The starting design is a 68-residue minibinder set against an SHS2 domain-containing protein from Streptomyces.

Target: MTYAVADLGGGTTEVSVVADGVVQMTGYAGGGEASVGEFTPAQARELATALVRAADEAENLAPSEPVSVKAQDLRRGDVRDGDRSMTVDRVKVDEAISTAHVTWKSDAGRTWTQSYAMDTDIRLRRRGPQAAG

Starting binder: DLLAGFSKDDLLDLLDEAKNQIRDNGLPGSRVSVDVDKKEFTFIFDPSIPEKTREEFIRNFYQFVRSQ

Predicted complex (target, then binder):
């Protein structure tokens, strides 16, 4: 089974299984074979993920207006507007000292804890899902 | 040293947070970099930013780092 994708320049990229455990990707630049790559299934999955991420980046590199929320209004799943995706894991508001204690989680799974005045403006790339109910 | 226990990936996370704090505190024209081998941050502030503001920003950033 061969899958084909047209590119911006009128060329195509073809993808197929050419042998047991081998995925081949061939790029054509308007007149013939330009390049050939062979991948294991795991490598092919890594490439697919990279392509999806690159497509997302190309469409959304600069959302025209990130959402600003007060630290006290942060919730699990909120994603900070920064170079690295930091996602709110936990928020604890201590009204007695007007402080929001926020735990951020990086893509690598490390947590970072930061305390903010409750009314601190935090820029978010996107809001986490609202809880059902 | 405060930064000795951080990995390269941790230092890049901290760099991103420093950039966020620069943006969030309204320090236009300022930038930050990290040398992951020396584990050292360099802050370059716009000349218009008062020295007291610069010192406070750096202190707050390292207080955040220390609390981790």
């Amino acid at each position: 089974m061969t899958y084909a994708v047209a590119d911006l320049g009128g060329g195509t990229t073809e993808v197929s299984v050419v042998a047991d455990g081998v995925v081949q990707m061939t790029g054509y630049a308007g007149g013939g074979e330009a390049s050939v790559g062979e991948f294991t299934p795991a490598q092919a999955r890594e490439l697919a993920t990279a392509l999806v991420r690159a497509a997302d980046e190309a469409e959304n590199l600069a959302p025209s207006e990130p959402v600003s929320v007060k630290a006290q209004d942060l919730r699990r799943g909120d994603v900070r507007d920064g170079d690295r995706s930091m996602t709110v894991d936990r928020v604890k508001v201590d009204e007695a000292i007007s402080t929001a204690h926020v735990t951020w989680k990086s893509d690598a799974g490390r947590t970072w804890t930061q305390s903010y005045a409750m009314d601190t403006d935090i820029r978010l790339r996107r809001r986490g899902p609202q809880a059902a109910g | 040293d405060l930064l000795a226990g951080f990995s390269k990936d941790d230092l890049l996370d901290l760099l991103d947070e420093a950039k966020n704090q620069i943006r969030d505190n309204g320090l236009p024209g300022s930038r930050v970099s990290v040398d992951v081998d020396k584990k050292e941050f360099t802050f370059i502030f716009d000349p218009s930013i008062p020295e007291k503001t610069r010192e406070e920003f750096i202190r707050n950033f390292y207080q955040f780092v220390r609390s981790q």

The binder lays its first helix across a surface built largely of strands, meeting the target's Arg80, Asp83, Arg84, Met86, Arg110 and Trp112, among others. Its second helix and tail reach the target's Trp112, Thr113 and Gln114. Every structure and binding change described here is a computer prediction, with no experimental observation behind it.

Each mutant is compared with the baseline, the leading design at that point. Mutations are always in the binder, and every residue numbered 80 or above belongs to the target.

The binder's Glu17 forms a salt bridge with the target's Arg80 and a hydrogen bond with Gln114. What happens when p.Glu17Phe trades these for an aromatic ring? The mutant comes out far ahead in the prediction and becomes the baseline. Phe17 nestles among Arg80, Met86, Trp104 and Trp112, while the binder's Gln21 now meets Gln114. Covering this largely hydrophobic patch probably repays the lost polar bonds.

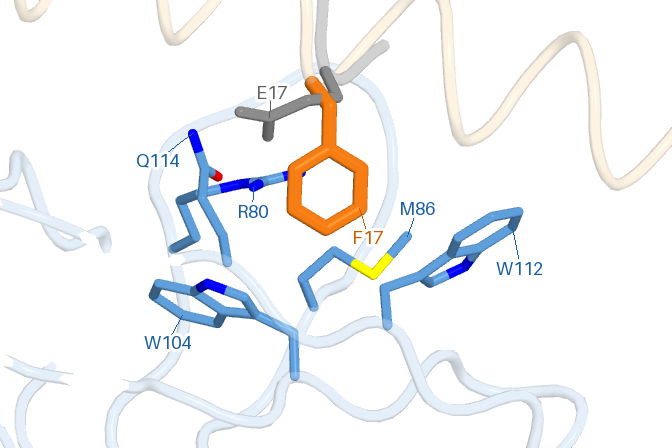
The site of p.Glu17Phe, with the old side chain in gray, the new one in orange, and the target's Arg80, Met86, Trp104, Trp112 and Gln114 in blue. Only one of the repeated predictions is pictured each time, with dashes for its possible hydrogen bonds; the text follows the consensus of the predictions, so the two can differ.

Arg23 hydrogen-bonds to the backbone of the target's Asp81 and rests against Arg123, although both arginines are positive. How does reversing the charge with p.Arg23Glu play out? The prediction puts it far behind, and the mutant is dropped. The model cannot place this binder with confidence. Glutamate cannot donate that hydrogen bond and may be repelled by Asp81, which could outweigh any attraction to Arg123.

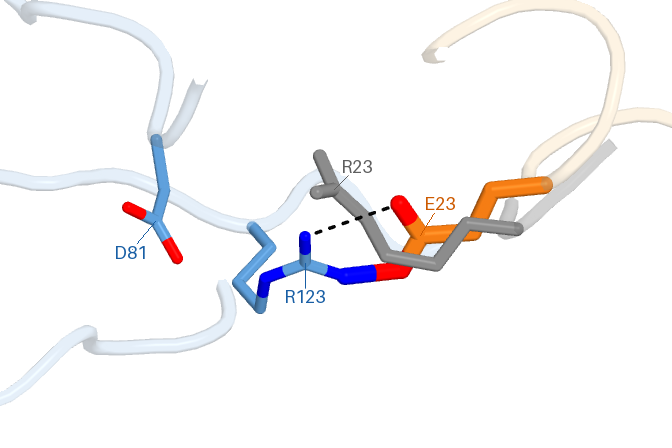
A close-up of p.Arg23Glu with the target's Asp81 and Arg123.

Asp24 now only grazes the target's Asp121, Ile122 and Arg123. What does a larger, nonpolar side chain do here, in p.Asp24Phe? It comes out about level in the prediction, so the baseline stands. Phe24 reaches Thr120 and Phe17 adds Gln114, but Gln21 and Arg23 lose their packing, and Asp16 loses its hydrogen bond to the Arg84 backbone. The gains and losses may simply cancel.

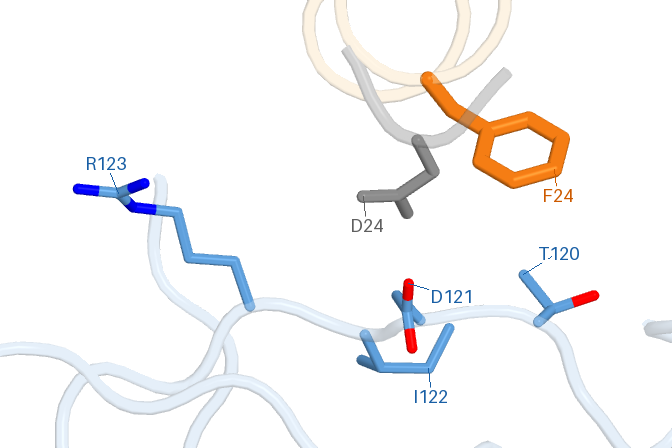
The mutation p.Asp24Phe beside the target's Thr120, Asp121, Ile122 and Arg123.

The binder's Gln21 leans on the target's Gln114. Does it matter if p.Gln21Met replaces its amide with a flexible, hydrophobic side chain? This mutant comes out ahead in the prediction and is carried forward. Met21 itself hardly reaches Gln114, but Phe17 now lies against that residue. The benefit may be indirect, with methionine letting the neighbouring ring settle more fully.

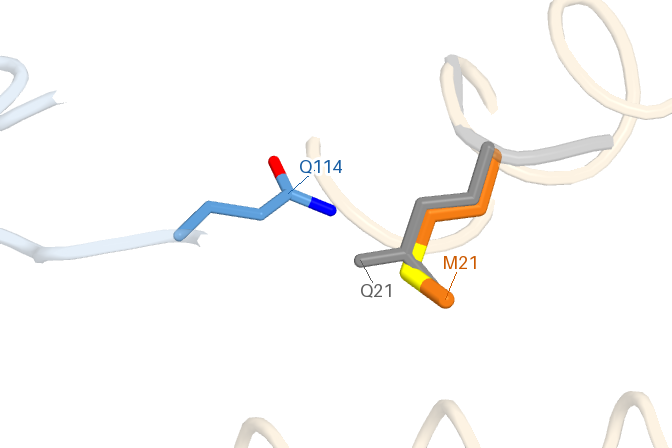
Position 21 in p.Gln21Met, shown with the target's Gln114.

Phe17 now touches the target's Arg80, Met86, Trp104, Trp112 and Gln114. How does another hydrophobic residue compare, in p.Phe17Leu? Leucine falls behind in the prediction, and phenylalanine stays. Leu17 retains only Trp112, which suggests that hydrophobicity is not enough and that spanning this patch takes the breadth of a ring.

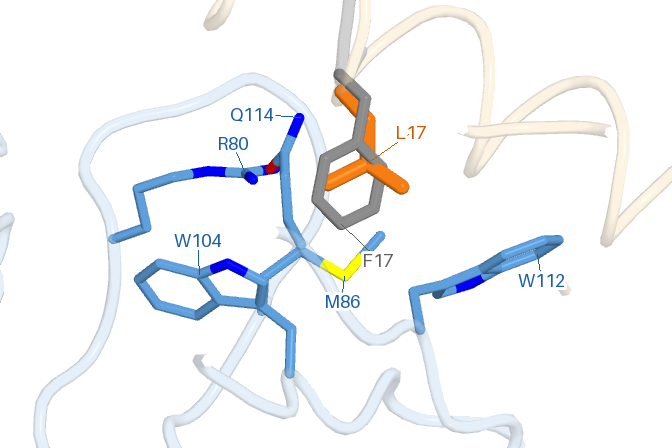
A view of p.Phe17Leu among the target's Arg80, Met86, Trp104, Trp112 and Gln114.

On the second helix, Phe64 lies along the target's Trp112, Thr113 and Gln114. What follows from shrinking it with p.Phe64Val? The mutant comes out behind in the prediction and is set aside. Val64 still meets Trp112 and Gln114, but Asp13 loses its hydrogen bond to Trp112, and Ser67 replaces Gln68 in bonding to the Thr113 backbone. Added packing by Asp10 and Leu12 apparently does not compensate. The large ring may help seat the rest of the binder.

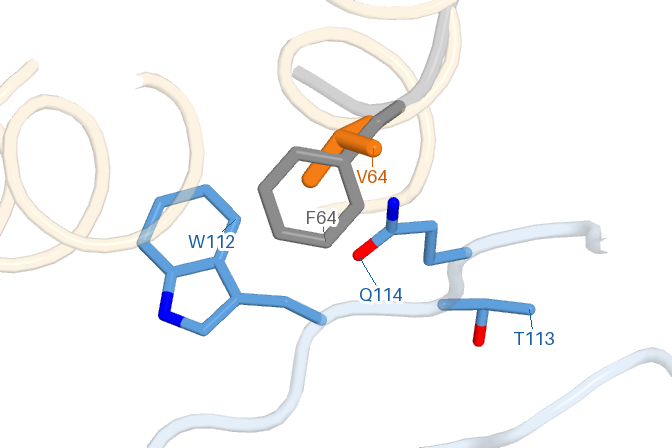
The mutation p.Phe64Val near the target's Trp112, Thr113 and Gln114, with the old binder laid onto the new pose.

With Met21 in place, Asp24 sits at the fringe of the target's Tyr116, Asp121 and Ile122. How does p.Asp24Phe fare in this setting? The prediction shows little difference, and aspartate remains. Phe24 contacts Tyr116 and Thr120, while Asp16 loses its bond to the Arg84 backbone and Phe64 leaves Thr113. Again, new packing seems to be offset elsewhere.

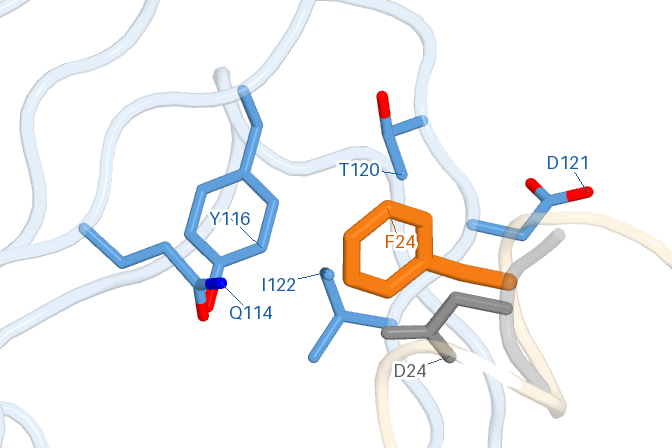
A close-up of p.Asp24Phe with the target's Gln114, Tyr116, Thr120, Asp121 and Ile122.

At the binder's tail, Gln68 rests on the target's Trp112 and hydrogen-bonds to the Thr113 backbone. What is the effect of shortening it by a carbon, with p.Gln68Asn? Mutant and baseline are roughly tied in the prediction, so the mutation is not kept. Asn68 preserves both interactions, perhaps because a chain end can adjust to a shorter amide.

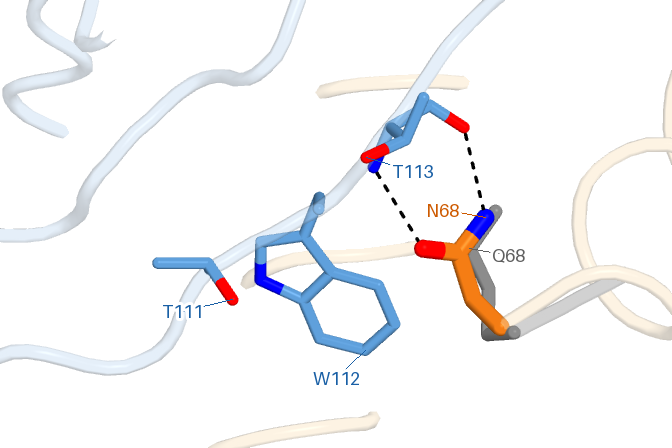
The site of p.Gln68Asn alongside the target's Thr111, Trp112 and Thr113.

Asn20 lies against the target's Arg80, and Asp24 still just brushes Tyr116, Asp121 and Ile122. What do p.Asn20Ser and p.Asp24Phe do together? The pair comes out ahead in the prediction, and both join the baseline. Ser20 stays against Arg80 and Phe24 meets Tyr116 and Thr120, although Asp16 loses its Asp83 packing and Arg84 backbone bond, and Arg23 its bond to Asp81.

Since p.Asp24Phe alone made little difference on the same baseline, serine appears to matter, either by itself or in partnership with the ring. It is never tested alone, and the contacts offer no clear explanation.

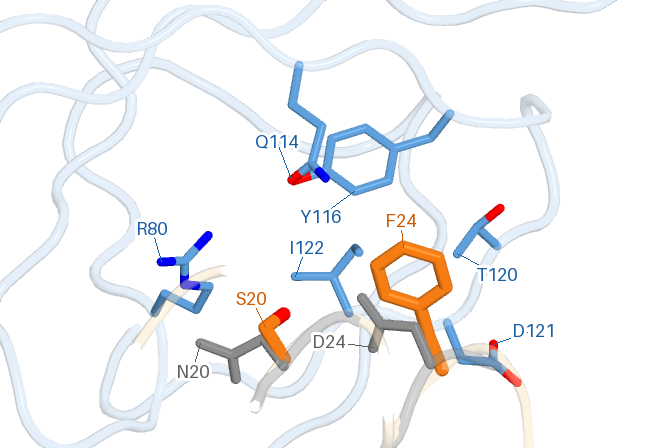
The mutations p.Asn20Ser and p.Asp24Phe with the target's Arg80, Gln114, Tyr116, Thr120, Asp121 and Ile122, the old binder laid onto the new pose.

In this baseline, Arg23 still lies against the target's Arg123. Where does p.Arg23Lys, which keeps the positive charge, leave the design? It ends up behind in the prediction, and arginine is retained. Lys23 loses Arg123 and only skims Asp81. Charge alone therefore seems insufficient: arginine's flat guanidinium group can stack against another arginine in a way that lysine's tip cannot.

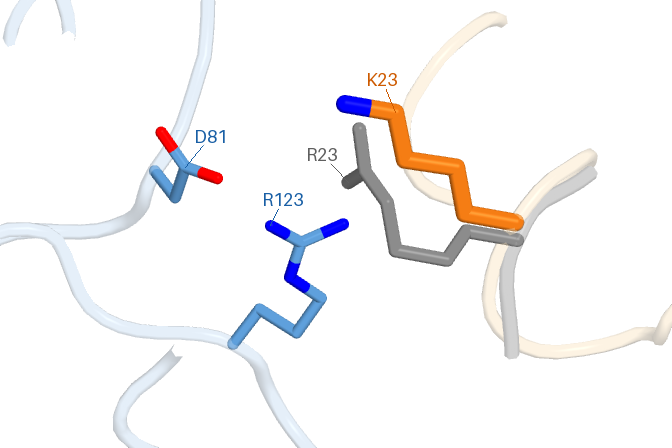
A view of p.Arg23Lys with the target's Asp81 and Arg123.

Gln68 continues to touch the target's Trp112 and bond to the Thr113 backbone. How does p.Gln68Asn behave now that Ser20 and Phe24 are present? It draws about level in the prediction, leaving the baseline unchanged. Asn68 keeps both interactions and adds a backbone hydrogen bond to Arg110, while Phe64 regains Trp112. Extra contacts evidently need not improve predicted binding.

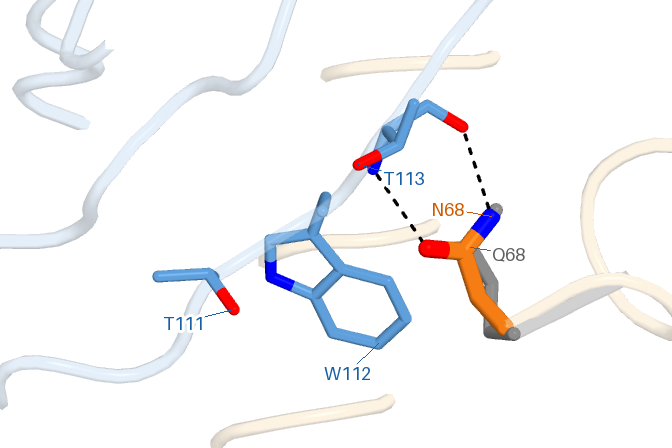
The mutation p.Gln68Asn shown with the target's Thr111, Trp112 and Thr113.

Asp13 forms a salt bridge with the target's Arg84, touches Met86 and Trp112, and hydrogen-bonds to Trp112. What comes of p.Asp13Asn, which keeps the shape and removes the charge? This mutant lands far behind in the prediction and is discarded. No reliable bound arrangement emerges, so its contacts cannot be read. The likely cause is the missing carboxylate, which can pair with arginine while accepting a hydrogen bond from tryptophan.

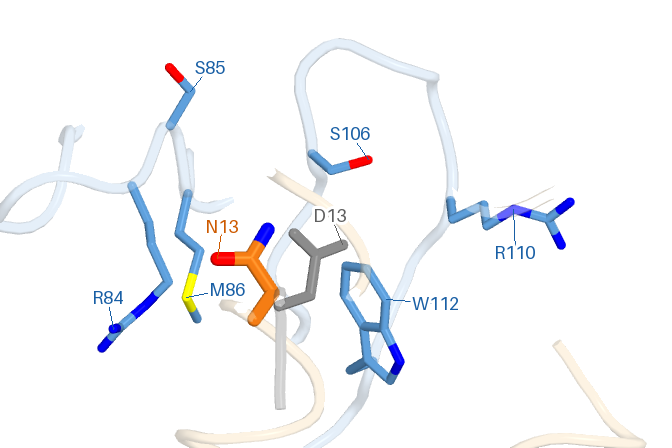
A close-up of p.Asp13Asn among the target's Arg84, Ser85, Met86, Ser106, Arg110 and Trp112.

Met21 makes only glancing contact with the target's Gln114, and Arg23 rests on Arg123. How does the design respond to p.Met21Thr combined with p.Arg23Tyr? It comes out far behind in the prediction, and neither is kept. Thr21 remains marginal, Tyr23 finds no lasting partner, and Phe24 loses Tyr116 and Thr120, though Asp16 regains Asp83. This end of the helix seems to loosen. That fits the other replacements of Arg23, but the two mutations' effects cannot be separated.

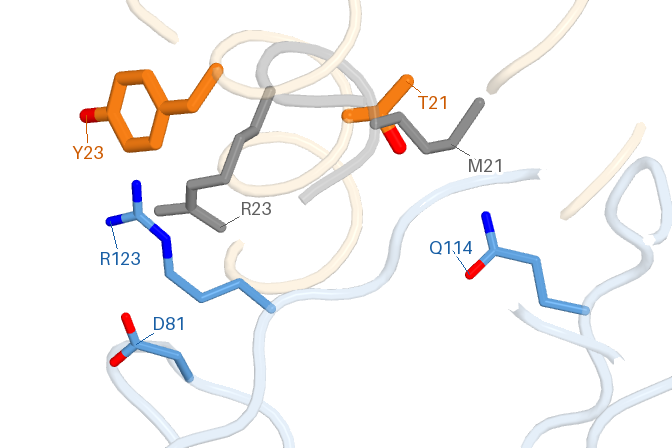
The mutations p.Met21Thr and p.Arg23Tyr with the target's Asp81, Gln114 and Arg123.

Phe17 still spans the target's Arg80, Met86, Trp104, Trp112 and Gln114. What does the branched side chain of p.Phe17Ile make of this site? The prediction places it behind, so the ring stays. Ile17 keeps just Met86 and Trp112, while Asp13 gains a hydrogen bond to Ser106 and Phe64 touches Trp112. Like leucine, isoleucine appears too small to cover the patch.

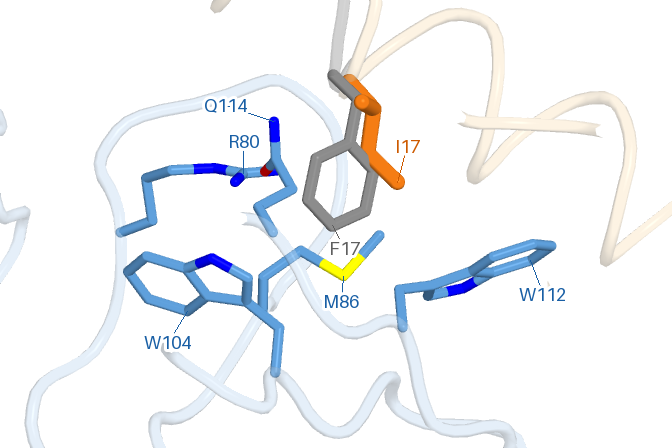
Position 17 in p.Phe17Ile, with the target's Arg80, Met86, Trp104, Trp112 and Gln114.

Phe64 currently rests against the target's Gln114. What happens when p.Phe64Glu puts a negative charge there? The mutant trails far behind in the prediction and is not adopted. Glu64 touches Trp112 and bonds to the Thr113 backbone, but the binder moves. Gly5, Phe6 and Asp10 make new contacts with Arg110, while Asp10 and Asp13 lose their hold on Trp112. As with valine, removing the ring breaks Asp13's hydrogen bond, supporting a role for Phe64 in positioning the binder.

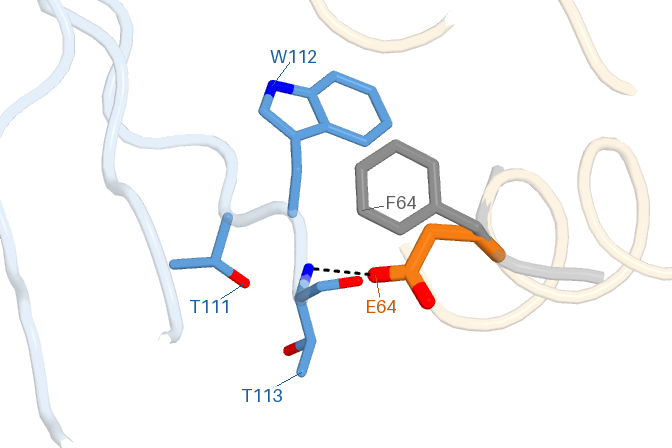
The mutation p.Phe64Glu by the target's Thr111, Trp112 and Thr113, with the old binder laid onto the new pose.

Leu14 sits against the target's Trp112. How does a bulkier, aromatic partner fare there, in p.Leu14Trp? It comes out far behind in the prediction, and leucine remains. The model finds no convincing way to dock this mutant. Tryptophan may crowd the interface or disturb the binder's own fold, but there are no dependable contacts to tell which.

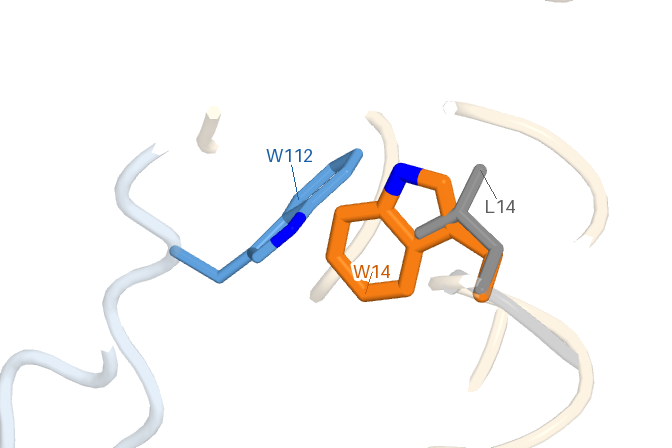
A view of p.Leu14Trp with the target's Trp112, the mutant laid onto the earlier design's pose.

The best design overall carries p.Glu17Phe, p.Asn20Ser, p.Gln21Met and p.Asp24Phe. It comes out far ahead of the start in the prediction, and its interface is modelled with confidence.

Final binder: DLLAGFSKDDLLDLLDFAKSMIRFNGLPGSRVSVDVDKKEFTFIFDPSIPEKTREEFIRNFYQFVRSQ

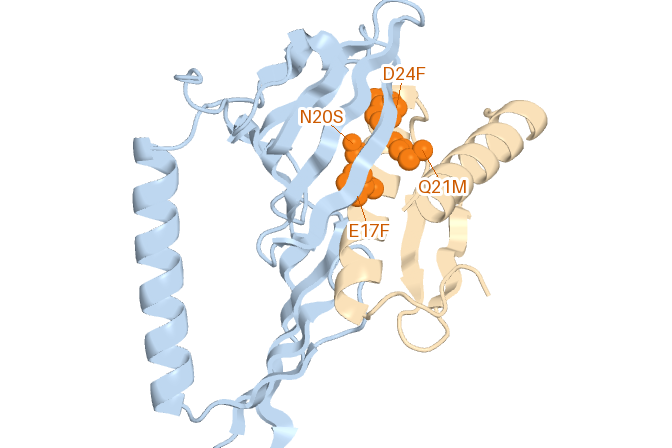
The whole final complex, with the target in pale blue, the binder in pale orange, and side chains that differ from the start as orange spheres.

For this target, the predictions favor a hydrophobic centre flanked by well-placed charges. Binder position 17 wants a broad ring, phenylalanine, over the target's Met86, Trp104 and Trp112. Position 13 wants aspartate's negative charge to link Arg84 and Trp112, and position 23 does best with arginine beside Arg123. Leucine at 14 and phenylalanine at 64 are preferred to the replacements tried. The binder's Asp9, Asp10, Asp16 and Lys19 form salt bridges with Arg84, Arg110, Arg80 and Asp83 respectively, though none is tested by mutation.

Around this centre, the predictions favor methionine at 21 and serine at 20 together with phenylalanine at 24, while position 68 accepts either glutamine or asparagine. They count against smaller aliphatic residues at 17, valine or glutamate at 64, tryptophan at 14, neutralizing Asp13, and replacing Arg23, even with lysine.